# Mutating an antibody Fv against an actinomycete ferredoxin

The target is a ferredoxin from Actinomycetes, or possibly one domain of it. Its site is mostly helical, with a short loop and a mix of basic and acidic side chains.

Target sequence: MLPTRELIDSLSMHAALDTETLASVVDALSDCEEAVTACSAGMLGEQDIDRMRLSVLHDLDCGDVVVATRRLLTRATSDDSALIAAQLEVCLMACRRSHDACSRTASVHEHCRLCAAATDRAADACRRALDALRS

Starting Fv: VH: QVQLQESGPGLVKPSETLSLTCTVSGFSSDDNTVHWVRQAPGKGLEWLGVINSDEETVYNTPFTSRLTISVDTSKNQFSLKLSSVTAADTAVYYCARDESFPTLHWGQGTLVTVSS VL: EIVLTQSPDFQSVTPKEKVTITCRASQSIGNDLHWYQQKPDQSPKLLIKHANMLLSGIPSRFSGSGSGTDFTLTINSLEAEDAATYYCQQFYSLPWTFGQGTKLEIK

A model of the two together, with the target as the first chain:
């Protein structure tokens, strides 16, 4: 796997975000995608699937949004900070919804714990990137 | 206003059962996950166990034979019972609720002394 | 059970000095580590989550670093109010465990 920081540094462009911020967010989103994917499968195996149904949907939605956001940020040679900020807002919302769903059982179920931790880190990374864009 | 209030006897005799309650209020969600943590005087923090609103529990291994954590969801009241206590069980006992995993909201703690 | 070993156990420090506290885990825990501050007769107060994420309202002189097994809490310019006991705590797996604590006192 190529280090994200080295990939971004190779682009040598006037990016909307600095390399450290971009690499940090991209890495957090990659971890998040893996965690929500595993968690959605884990929730389907839980005893009370009827109560988990919405949580599974939040995980799946988060996964899709996170992948799109990660790809956009990896190409962050663009000065289109408005597009990047809009996508980060959606990503932050999706991460928070998945995090809230996983938090309910995170202290008891390992797949929910991993998801809640990863989505919390991803949400924080998105928020920090938004703050940097608007400063 | 968010509140966790621990309550119980301040003094318990050796070999008896220590009983505590933690009442949770002021949170926007009815789903409560509550941890119990204790701290012997002048010592560090020790995690005892956790329970969620579905009554699923996990206990720290040394306590599995003596510890019972339960919940009355109609009152948002969480209970801890520790049987066969000794002086080593003297501690400040905290309850703490999952706020936004992995972040906890801690109660103020209650001292329980085990003394003959 | 994951054992967390802090160093040092105790440190007496002068205001404005840089303070470094370490926490070593007996196995890799990724970034699943908290740093807490506890003052006498108070509940633990969370300073840093996920090893390096400073909570809102915590002074910027506090920072955390590390991943895997080796973690560091840094106070870059100690203030008198920072005299307290500091604990690391892992949330990687149950049972949750804490380091033994590091007590900071002001000279």

However plausible they look, the structures and binding effects here are computed predictions, not measurements. Binder residues carry H: (heavy chain) or L: (light chain), target residues have no prefix, and numbering is sequential along each chain. Each step starts from, and is compared with, the current lead, the best design so far.

## The CDR-L2 edge and CDR-H1

Step 1. Does L:M53D reduce the binder's affinity for the target?

Result: Yes, predicted affinity drops sharply. L:Met53, in CDR-L2, lies against Arg121 and Asp124, whereas the aspartate variant cannot be placed reliably. A short acid probably gives up that packing and repels Asp124.

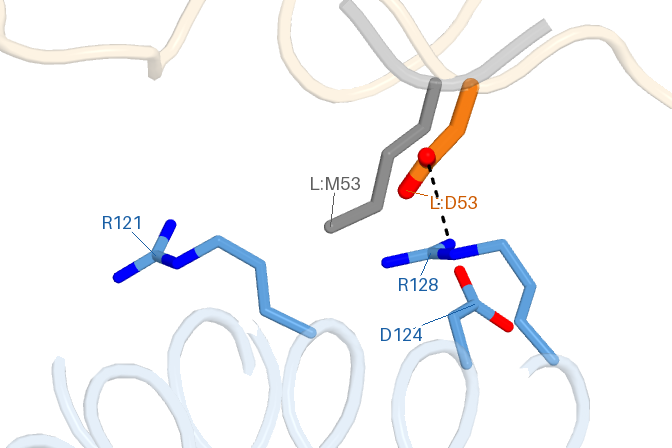
L:M53D beside Arg121, Asp124 and Arg128, with the old side chain gray, the new one orange and target residues blue. Only one of the repeated predictions is pictured each time, with dashes for its possible hydrogen bonds; the text goes by what most predictions agree on, which may be fewer bonds.

Step 2. Does the H:D31E+H:T33H variant improve binding?

Result: No, it is a large predicted regression. In CDR-H1, H:Asp31 forms a salt bridge with Arg104, and H:Thr33 hydrogen-bonds to that residue's backbone. The variant has no dependable bound structure. The longer acid or the bulkier histidine may spoil the fit, but their effects cannot be separated.

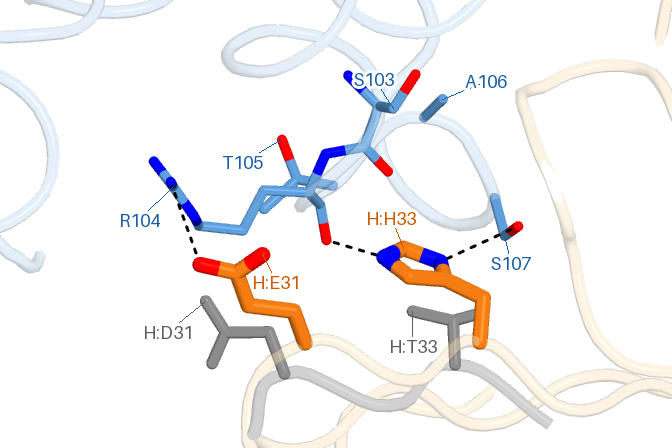
H:D31E+H:T33H beside the target stretch from Ser103 to Ser107.

## The centre around CDR-H3 and CDR-L3

Step 3. In what direction, if any, would H:S100V move binding?

Result: Steeply downward, by prediction. H:Ser100, in CDR-H3, only grazes His99, and the valine variant's placement is uncertain. So faint a contact does not explain the loss, though a branched side chain might distort the loop.

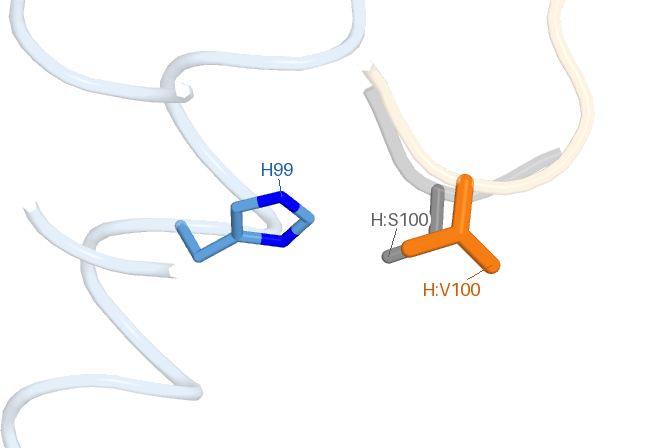
H:S100V next to the target's His99.

Step 4. Suppose L:Y92D were present. Would the Fv become a poorer binder?

Result: No, it is predicted to be about as good as before, so the current lead stands. This CDR-L3 position hydrogen-bonds to Arg113 through its backbone, which aspartate does just as tyrosine does.

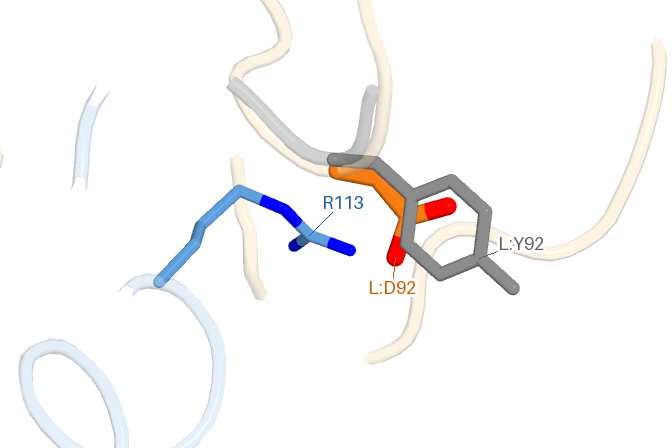
L:Y92D next to the target's Arg113.

Step 5. Would H:F101L tighten or loosen the grip on the target?

Result: It greatly loosens the modelled grip. H:Phe101, in CDR-H3, nestles among Ser103, Ala106, Arg113 and Ala116, while its backbone hydrogen-bonds to His99. With leucine, no convincing complex emerges, suggesting that hydrophobicity alone cannot replace the broad, flat ring.

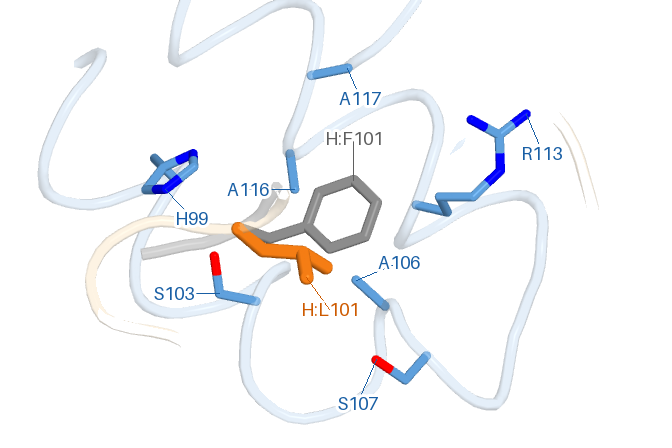
H:F101L among target residues including His99, Ala106, Arg113 and Ala116.

Step 6. Does H:E56G+H:F101M leave the target bound more firmly than the current lead does?

Result: No, far less firmly in the prediction. H:Glu56, in CDR-H2, rests on Val108 and hydrogen-bonds to His109. Glycine removes that side chain, while flexible methionine replaces the ring of H:Phe101. The variant's binding geometry is unresolved, and either mutation could be responsible.

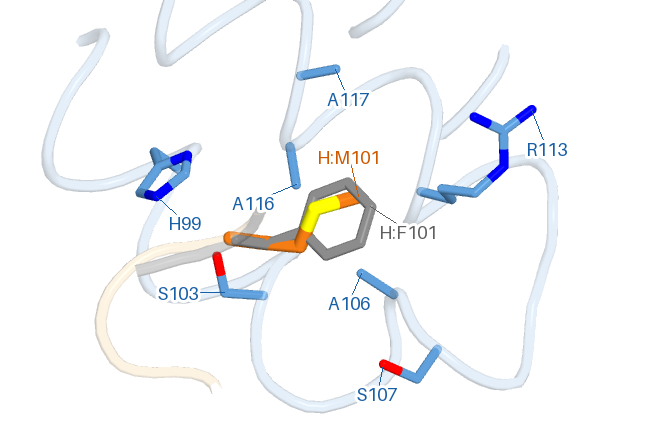
H:F101M among target residues including Ser103, Ala106, Arg113 and Ala116.

Step 7. Does H:D98G reduce affinity?

Result: Yes, computed affinity falls a long way. H:Asp98, in CDR-H3, hydrogen-bonds to Ser107 in the target's loop. Glycine has no side chain to accept that bond and may also make CDR-H3 floppier. No trustworthy bound arrangement is found.

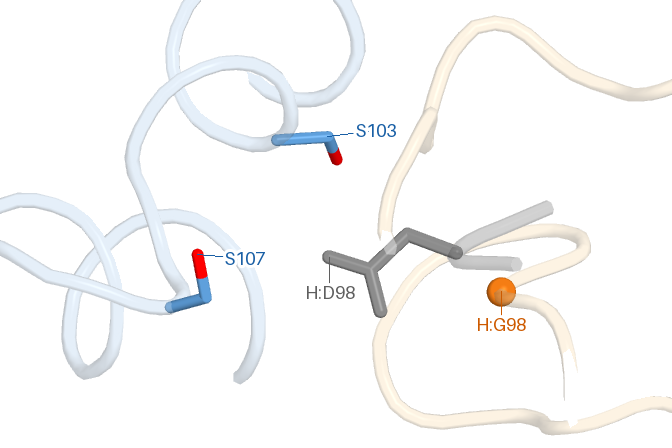
H:D98G near the target's Ser103 and Ser107.

Step 8. Is the L:W96L variant an improvement in binding?

Result: No, it is a predicted regression. L:Trp96, in CDR-L3, merely brushes Ser107, and the leucine variant cannot be positioned with confidence. The contacts leave this loss unexplained.

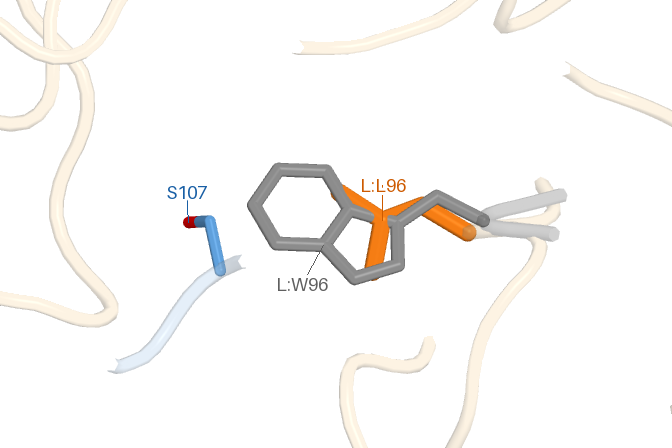
L:W96L near the target's Ser107.

Step 9. Which way, if at all, would H:F101N move binding?

Result: Far downward, as modelled. Small, polar asparagine probably cannot cover Ala106 and Ala116 as the phenylalanine ring does, although no reliable structure shows where it sits. The starting design remains the current lead.

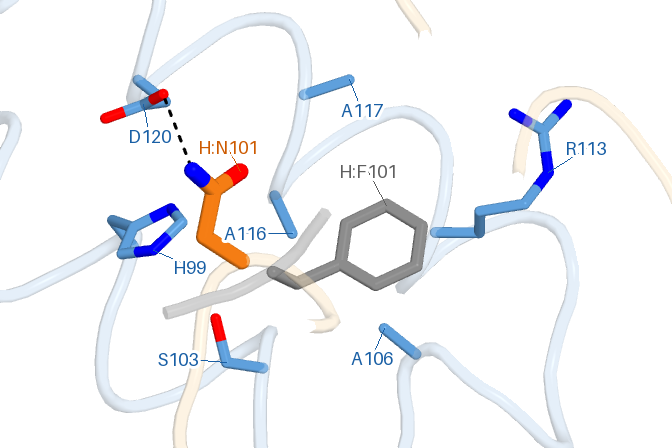
H:F101N among target residues including Ala106, Arg113, Ala116 and Asp120.

## CDR-L1 and its neighbouring loops

Step 10. Suppose the Fv carried L:G30R. Would it bind more poorly?

Result: No, it is predicted to bind better, and it becomes the current lead. L:Gly30, in CDR-L1, makes no lasting contact, whereas arginine forms salt bridges with the target's Asp31 and Glu34. Reaching this acidic pair with a long, positive side chain probably explains the gain. Neighbouring L:Asn31 also settles against Arg121.

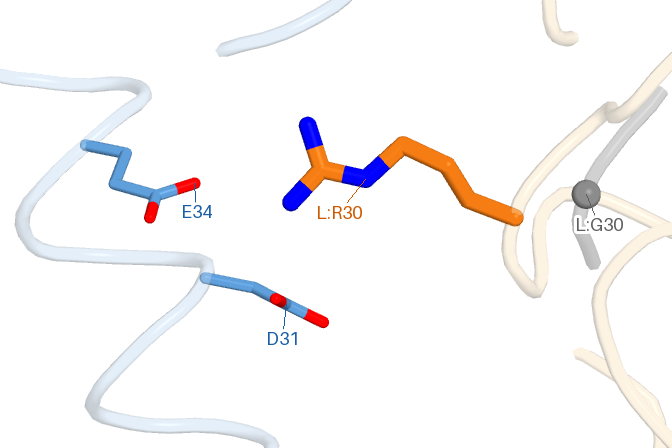
L:G30R with the target's Asp31 and Glu34.

Step 11. Would L:N31K tighten or loosen the grip?

Result: It tightens the predicted grip and is carried forward. L:Asn31 both leans on Arg121 and hydrogen-bonds to it, while lysine keeps only the packing. Elsewhere, H:Asn52 gains a hydrogen bond to Ser107. Extra positive charge near the target's Asp31 may help, but the lysine shows no salt bridge, so the explanation is tentative.

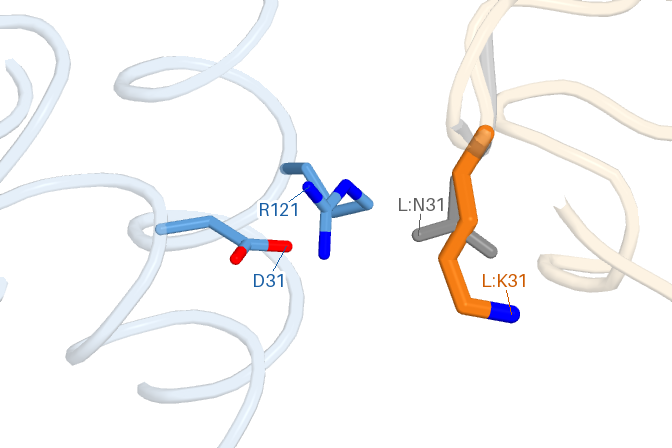
L:N31K with the target's Asp31 and Arg121.

Step 12. Is the target held more firmly with L:Y92F than by the current lead?

Result: No, about as firmly, by prediction, and tyrosine stays. Both rings lie against Leu114, and both backbones hydrogen-bond to Arg113, so the hydroxyl appears dispensable.

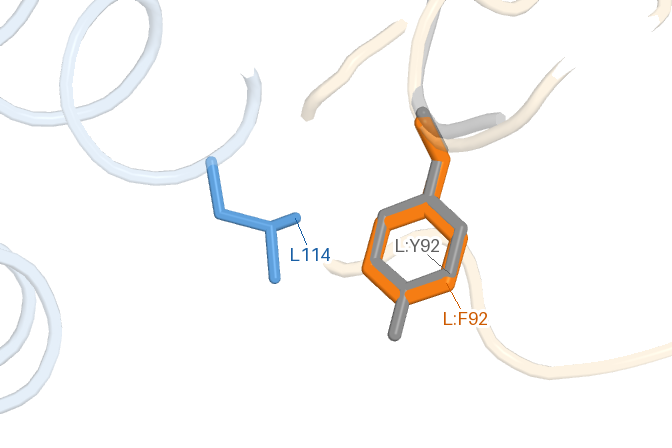
L:Y92F beside the target's Leu114.

Step 13. Does L:D32N+L:W96L reduce affinity?

Result: No, it raises predicted affinity, and both mutations join the current lead. L:Asp32 forms salt bridges with Arg113 and Arg121 in the starting design, but by now it only skims Leu114 and Ala117, as does asparagine. Leucine loses the faint contact of L:Trp96 with Arg113. Elsewhere, the backbone of H:Phe101 gains a hydrogen bond to Ser103, and L:His50 gains one to the backbone of Arg121, while H:Phe101 stops packing against Ala117.

A small resettling of the interface may account for the gain. L:W96L alone is unfavourable in step 8, but that background differs, so neither mutation can take sole credit.

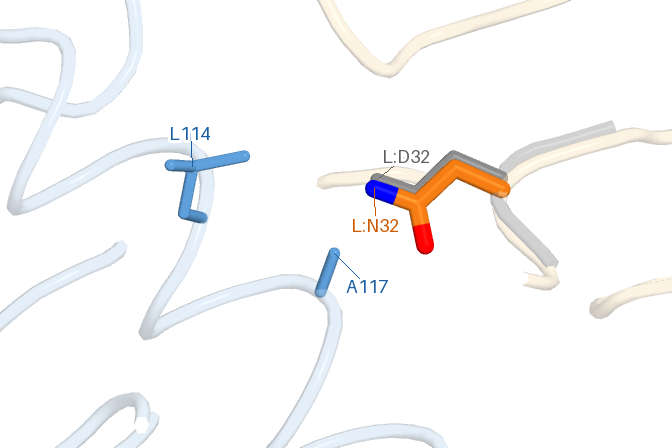
L:D32N beside the target's Leu114 and Ala117.

Step 14. Does H:E99D+L:Y92F represent an improvement in binding?

Result: No, predicted binding is about the same, and the pair is not kept. Either acid at H:99, in CDR-H3, scarcely reaches Ser103. L:Phe92 keeps the packing against Leu114, and the backbone hydrogen bond to Arg113 disappears with no evident net cost.

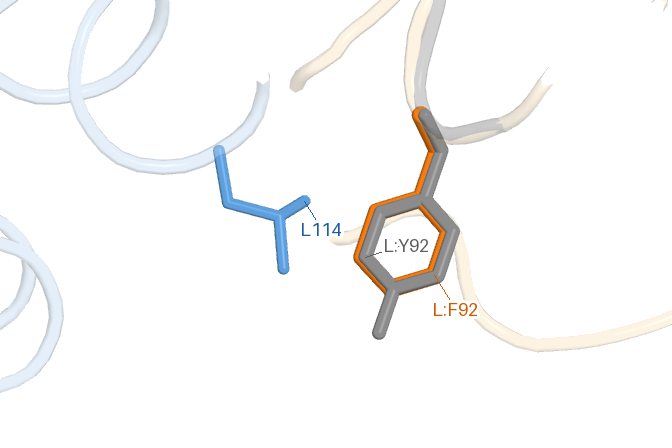
L:Y92F with the target's Leu114.

## The whole interface

The best design comes from step 13 and carries L:G30R+L:N31K+L:D32N+L:W96L. It is predicted to bind far better than the starting Fv, and its interface is modelled with confidence.

Final Fv: VH: QVQLQESGPGLVKPSETLSLTCTVSGFSSDDNTVHWVRQAPGKGLEWLGVINSDEETVYNTPFTSRLTISVDTSKNQFSLKLSSVTAADTAVYYCARDESFPTLHWGQGTLVTVSS VL: EIVLTQSPDFQSVTPKEKVTITCRASQSIRKNLHWYQQKPDQSPKLLIKHANMLLSGIPSRFSGSGSGTDFTLTINSLEAEDAATYYCQQFYSLPLTFGQGTKLEIK

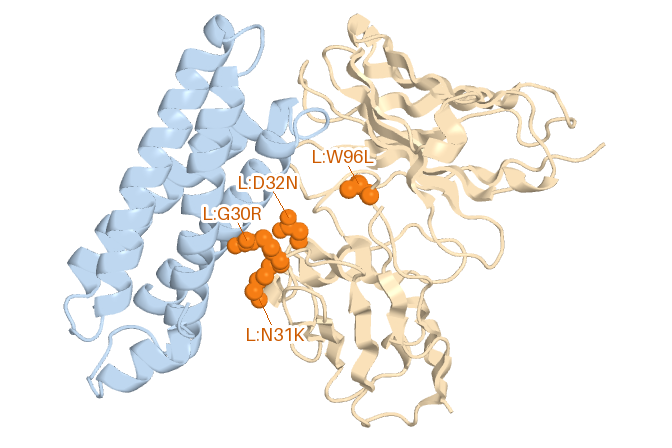
The final complex, with the target pale blue, the binder pale orange and side chains that differ from the start as orange spheres.

What does this target want from a binder?

At the centre, the predictions favour the aromatic ring of H:Phe101 against Ala106, Arg113 and Ala116, supported by small, polar H:Ser100 and acidic H:Asp98. Along the helix bearing Asp120, Arg121 and Asp124, they favour uncharged packing by L:Met53, with L:Lys49 and L:His50 supplying polar contacts. In CDR-L1, they favour long, positive side chains: L:Arg30 facing the target's Asp31 and Glu34, and L:Lys31 beside it. L:Asn32 and L:Leu96 are supported only as a pair, while L:92 tolerates tyrosine, phenylalanine or aspartate.

The predictions argue against replacing the H:101 ring with a nonaromatic side chain, and against aspartate at L:53, valine at H:100, glycine at H:98, or enlarging H:31 and H:33 together.